User: The target is V-type proton ATPase subunit G from Pentapetalae.

Target sequence: MASNRVQGGIQQLLTAEQEAQHIVNAAKSAKMARLKQAKEEAEREITEYRAQIEREFQRKVAESSGDSGANVKRLEHETGAKIHHLKTEASRISQDVVVMLLKHVTTVKN

Starting minibinder: LTEKEKIIKRIRELEGIIGILNGALDALNKMLKASKPGSEAGEGAKALIRRAQALVGENTALIRELERRYAAVEAEEAS

Advisor: All structures, and all verdicts on whether binding rises, falls or holds, are computed rather than measured.

User: Binder L48, in helix 2, rests against target D96, V97 and M100. Is L48T favourable for binding?

Advisor: Yes, it is predicted to be favourable, and this mutant becomes the incumbent, the base for further substitutions. The binder shifts, T48 keeps only target M100, and binder M31 loses target H104. A smaller, more polar residue may sit better near the acidic D96.

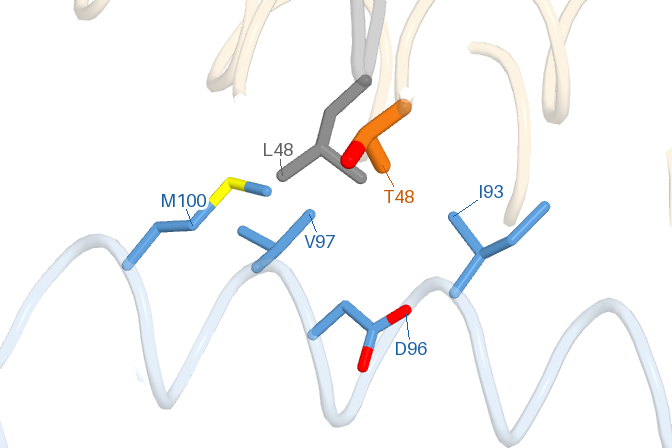
L48T beside target I93, D96, V97 and M100, with the old side chain gray, the new one orange and target residues blue. In every panel, a dashed line is a polar contact in that particular model; the description keeps to bonds found in a majority of the models.

User: In helix 2, E65 forms a salt bridge with target K82, while R69 has no steady partner. Does binding rise after E65Q+R69H?

Advisor: No, predicted binding stays flat, and the incumbent stands. In a shifted pose, Q65 grazes target Y49 and H69 stays free, suggesting the bridge is dispensable.

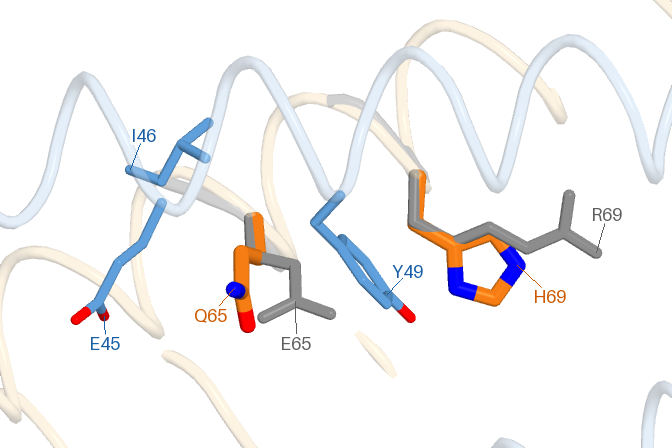
E65Q+R69H near target E45, I46 and Y49.

User: M31, in helix 1, lies against target M100 and L101. Does M31Y leave affinity intact?

Advisor: No, predicted affinity drops, so M31 stays. No reliable pose emerges, but a rigid ring may fit less readily than flexible methionine.

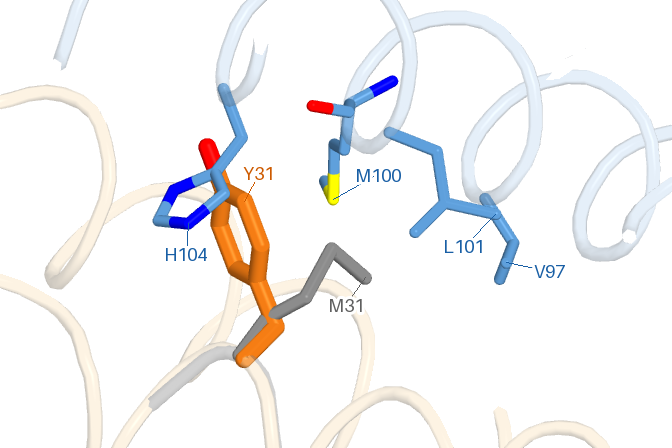
M31Y overlaid on the earlier pose, with target V97, M100, L101 and H104.

User: I7, in helix 1, makes no lasting target contact. Is I7V favourable?

Advisor: No, it is modelled as unfavourable and is dropped. The binder moves, but V7 also has no partner, so contacts do not explain the loss.

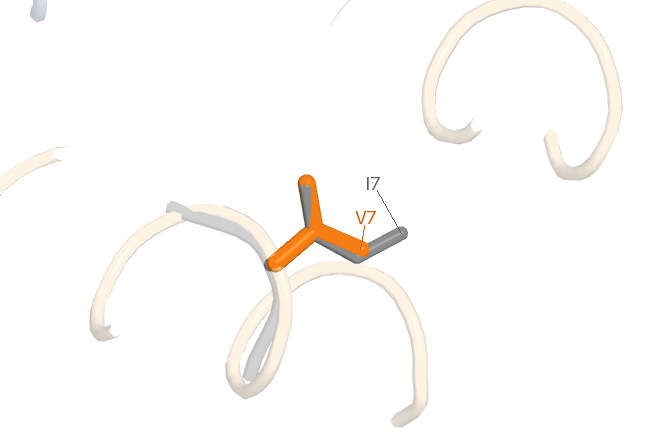
I7V, with no target residue close enough to draw.

User: In helix 1, K9 has no stable partner and L28 meets target V97. Determine whether binding rises after K9E+L28F.

Advisor: No, computed binding falls, and neither is kept. The mutant cannot be placed with confidence. Phenylalanine may crowd V97, though the charge reversal could also matter.

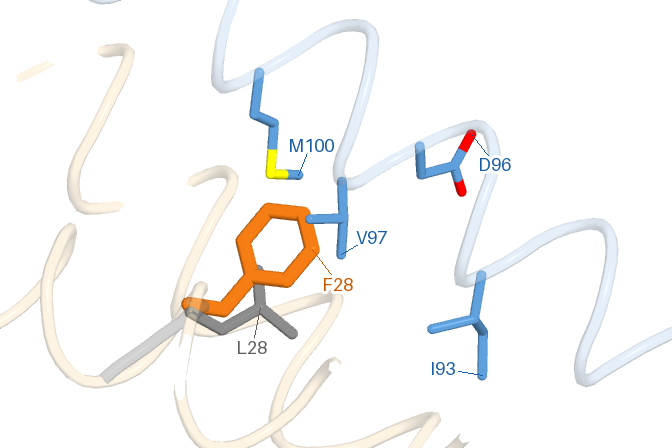
L28F overlaid on the earlier pose, with target I93, D96, V97 and M100.

User: L1, in the binder's terminal loop, has no regular target contact. Does L1S preserve affinity?

Advisor: Yes, predicted affinity is intact, and the incumbent remains. S1 is also free, and a shift brings binder K9 against target S64 without evident benefit.

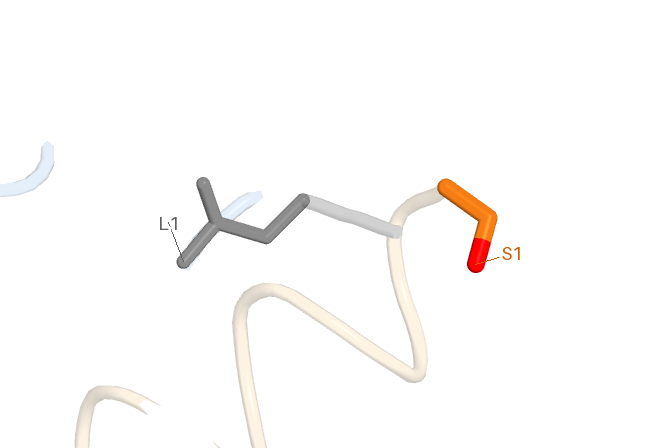
L1S, with no target residue in range.

User: A52, in helix 2, sits against target I93. Is A52M a favourable change?

Advisor: No, it is predicted to be strongly unfavourable, so A52 stays. There is no dependable pose. Methionine probably needs more room than the space beside I93 allows.

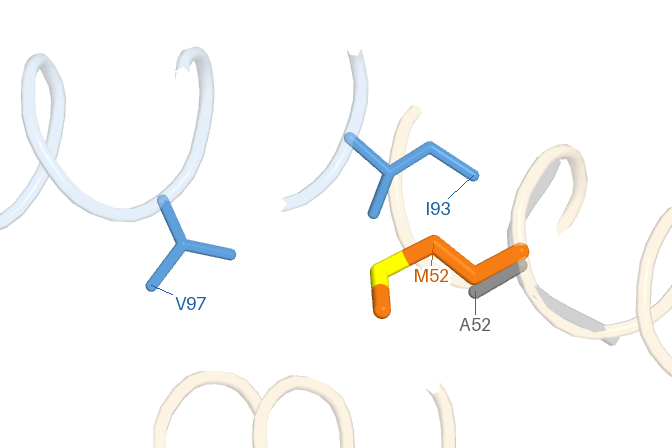
A52M overlaid on the earlier pose, with target I93 and V97.

User: L62, in helix 2, leans on target K82. Does binding rise with L62G?

Advisor: No, modelled binding falls sharply, and L62 is retained. The pose is uncertain. Glycine removes the side chain that meets lysine's hydrocarbon stem and may also loosen the helix.

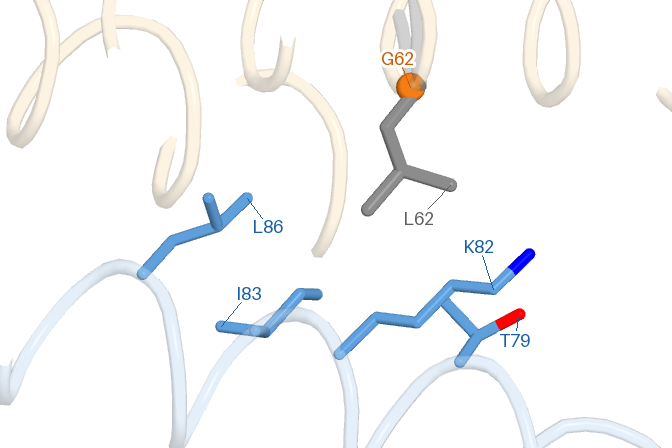
L62G overlaid on the earlier pose, with target T79, K82, I83 and L86.

User: Back at the unengaged L1, does L1M leave affinity intact?

Advisor: Yes, computed affinity holds, and the incumbent is unchanged. M1 finds no steady partner either, so this end likely contributes little.

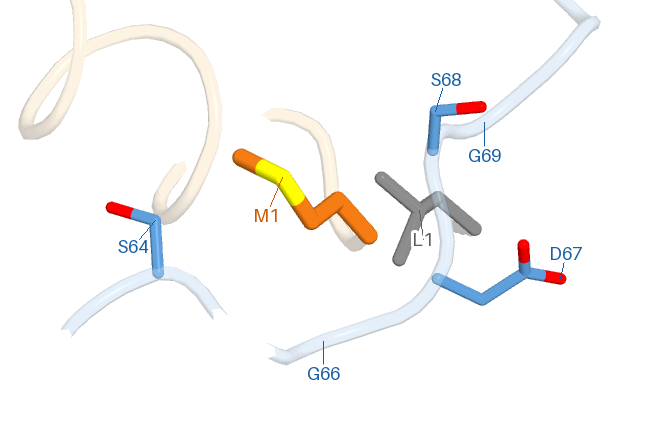
L1M near target S64, G66, D67, S68 and G69.

User: L1 is free, and I20, in helix 1, just brushes target S94. Is L1R+I20F favourable?

Advisor: No, the prediction is unfavourable, and both are set aside. R1 stays free, while F20 meets target A42, A90 and S94 in an altered pose. Position 1 tolerates serine and methionine, so the ring is the likelier cause, although it is not tested alone.

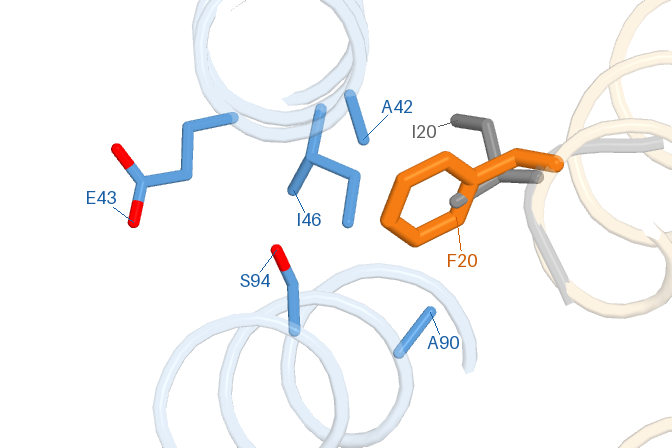
I20F with target A42, E43, I46, A90 and S94.

User: A24, in helix 1, lightly touches target I93 and V97, and binder R69 has no steady contact. Determine whether binding rises after A24V+R69L.

Advisor: No, predicted binding falls steeply, so the incumbent stays. No trustworthy pose results. Branched valine may crowd a close approach between the helices, but its effect cannot be separated from that of R69L.

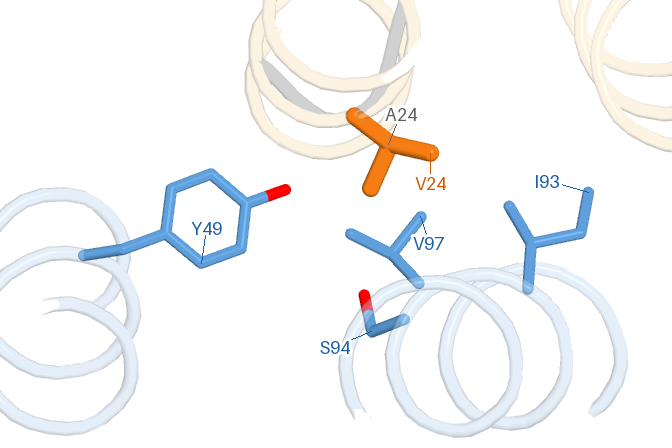
A24V overlaid on the earlier pose, with target Y49, I93, S94 and V97.

User: G19, in helix 1, has no consistent target contact. Does affinity hold with G19D?

Advisor: Yes, modelled affinity is about the same, and G19 remains. Despite a shift, D19 has no partner, so its charge probably faces solvent.

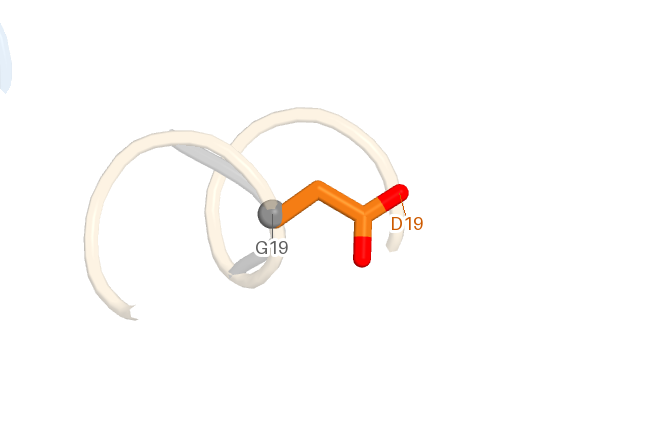
G19D, with no target residue near enough to show.

User: The incumbent's T48 contacts target M100. Is T48V favourable?

Advisor: No, it is computed to be unfavourable, so T48 stays. The binder moves, and V48 only skims target I93 and M100. Valine is about threonine's size, which suggests that the hydroxyl matters.

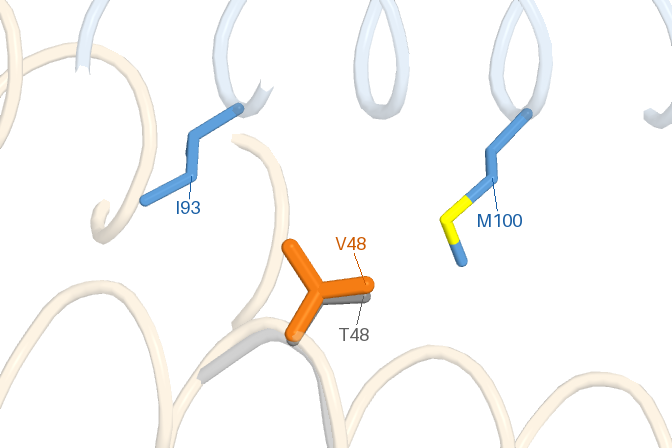
T48V beside target I93 and M100.

User: R51, in helix 2, touches target I93 and bridges to D96, close to the target's like-charged R92. Does binding rise after R51Y?

Advisor: No, predicted binding falls, and R51 is kept. In a changed pose, Y51 retains I93 and hydrogen-bonds to target E89, apparently a poor trade for the salt bridge.

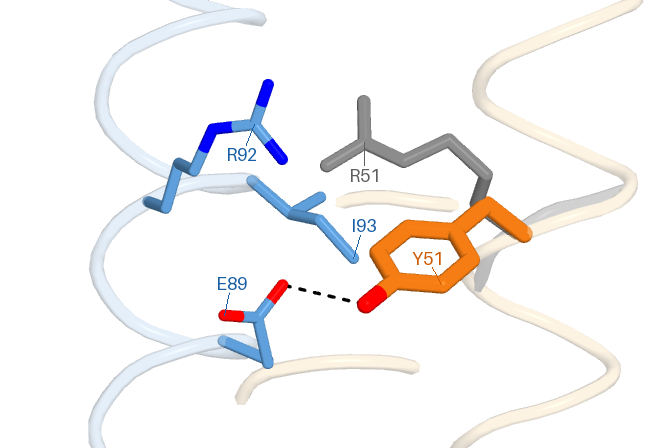
R51Y with target E89, R92 and I93.

User: In helix 2, L55 lies against target E89 and A90, and binder E58 against target L86. Does L55S+E58A leave affinity intact?

Advisor: Predicted affinity actually increases, making this mutant the incumbent. The binder resettles: S55 grazes target E89 and I93, A58 brushes target L86, and binder T48 loses target M100. Smaller side chains may let the helices fit together better, though neither substitution can take the credit alone.

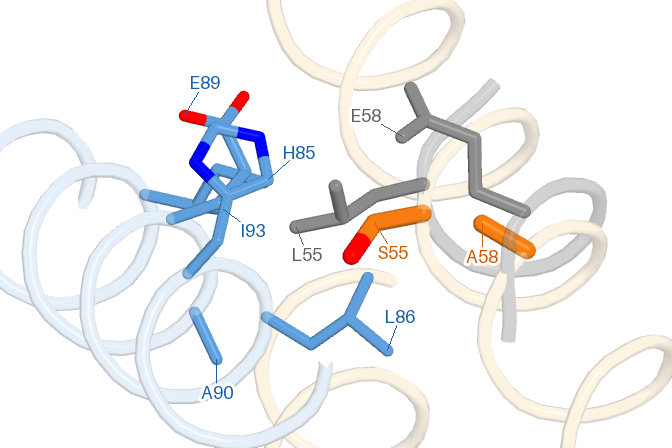
L55S+E58A with target H85, L86, E89, A90 and I93.

User: In helix 2, G44 skims target M100 and A52 meets target I93. Is G44V+A52L favourable?

Advisor: No, it is predicted to be highly unfavourable and is discarded. No convincing pose emerges. Crowding at position 52 would agree with A52M, but V44 may contribute.

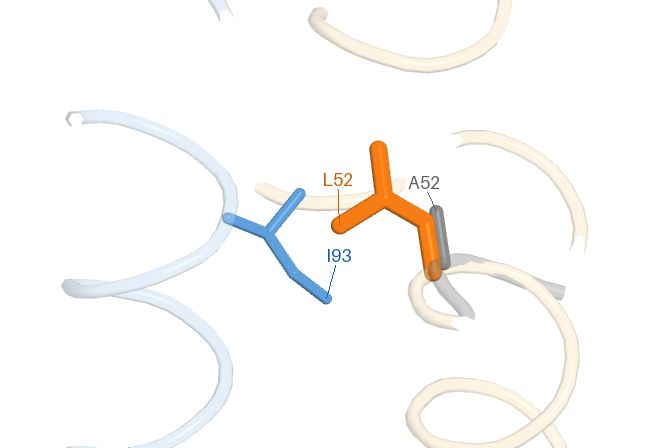
A52L overlaid on the earlier pose, with target I93.

User: N59, in helix 2, rests on target L86. Determine whether binding rises after N59I.

Advisor: No, computed binding falls, so N59 stays. I59 still meets L86, but the binder shifts, its I17 losing L86 while its R10 gains a salt bridge to target E76. The branched side chain may disturb neighbouring packing.

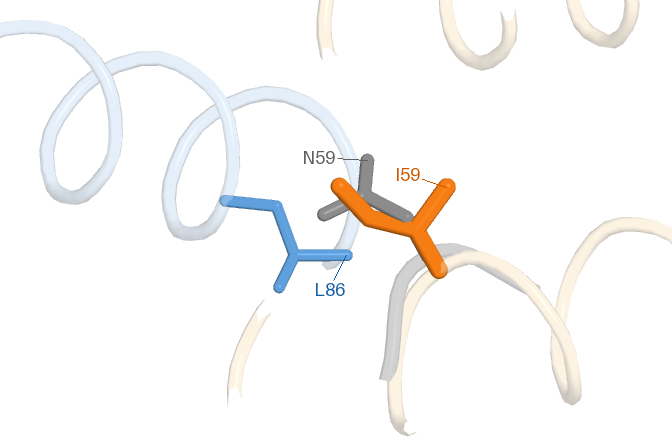
N59I beside target L86.

User: The incumbent's R10, in helix 1, touches target I83. Does R10D preserve affinity?

Advisor: Modelled affinity in fact increases, and this mutant becomes the incumbent. D10 keeps I83, and binder E3, E13 and L66 gain contacts with target V72, I83 and T79 respectively. The benefit plausibly comes from this repositioning, though the roles of size and charge are unresolved.

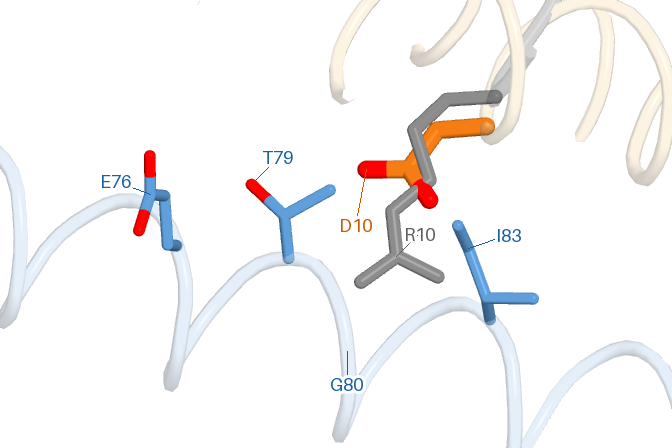
R10D with target E76, T79, G80 and I83.

User: E13, in helix 1, touches target I83 and pairs with target K87, while binder N59 meets target L86. Is E13A+N59I favourable?

Advisor: No, the prediction is unfavourable, and neither is carried forward. A13 has no steady contact, while I59 keeps L86. As the pose changes, binder K6 meets target E76, and binder R51 bridges to target E89, which loses its hydrogen bond from binder S55. Losing the K87 salt bridge may hurt, but N59I alone already ranks worse in the preceding incumbent.

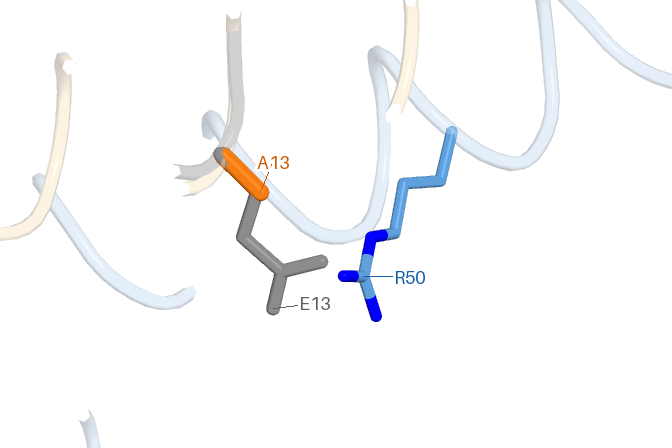
E13A with target R50.

User: Which design ranks best, and what does this target want?

Advisor: The best carries R10D+L48T+L55S+E58A: LTEKEKIIKDIRELEGIIGILNGALDALNKMLKASKPGSEAGEGAKATIRRAQASVGANTALIRELERRYAAVEAEEAS

It is predicted to bind far better than the start, with a confidently modelled interface.

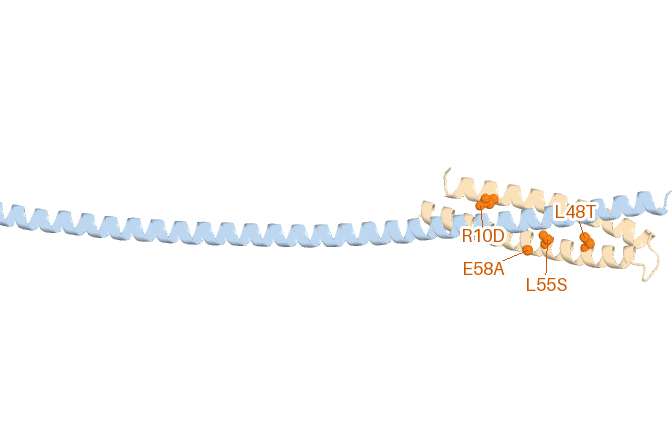
The whole final complex, with the target pale blue, the binder pale orange and side chains that differ from the start as orange spheres.

The predictions favour aliphatic side chains along the target's helix. In binder helix 1, L14 meets target I83, I17 meets L86 and K87, L21 meets A90 and I93, L28 meets V97, and M31 meets M100 and L101. In helix 2, L62 and L66 cover target K82 and T79.

Around these, binder K6, E13 and R51 form salt bridges with target E76, K87 and D96 respectively. Compact residues are preferred elsewhere on the binder: D10 against target I83, T48 against target M100 in the final model, A52 against target I93, and N59 against target L86. Binder S55, favoured together with A58, hydrogen-bonds to target E89.

The predictions argue most strongly against bulk at binder position 52, glycine at 62 and the pair A24V+R69L. They also disfavour tyrosine at 31 or 51, valine at 7 or 48, and isoleucine at 59. Phenylalanine at 20 or 28 is suspect, though seen only alongside another substitution.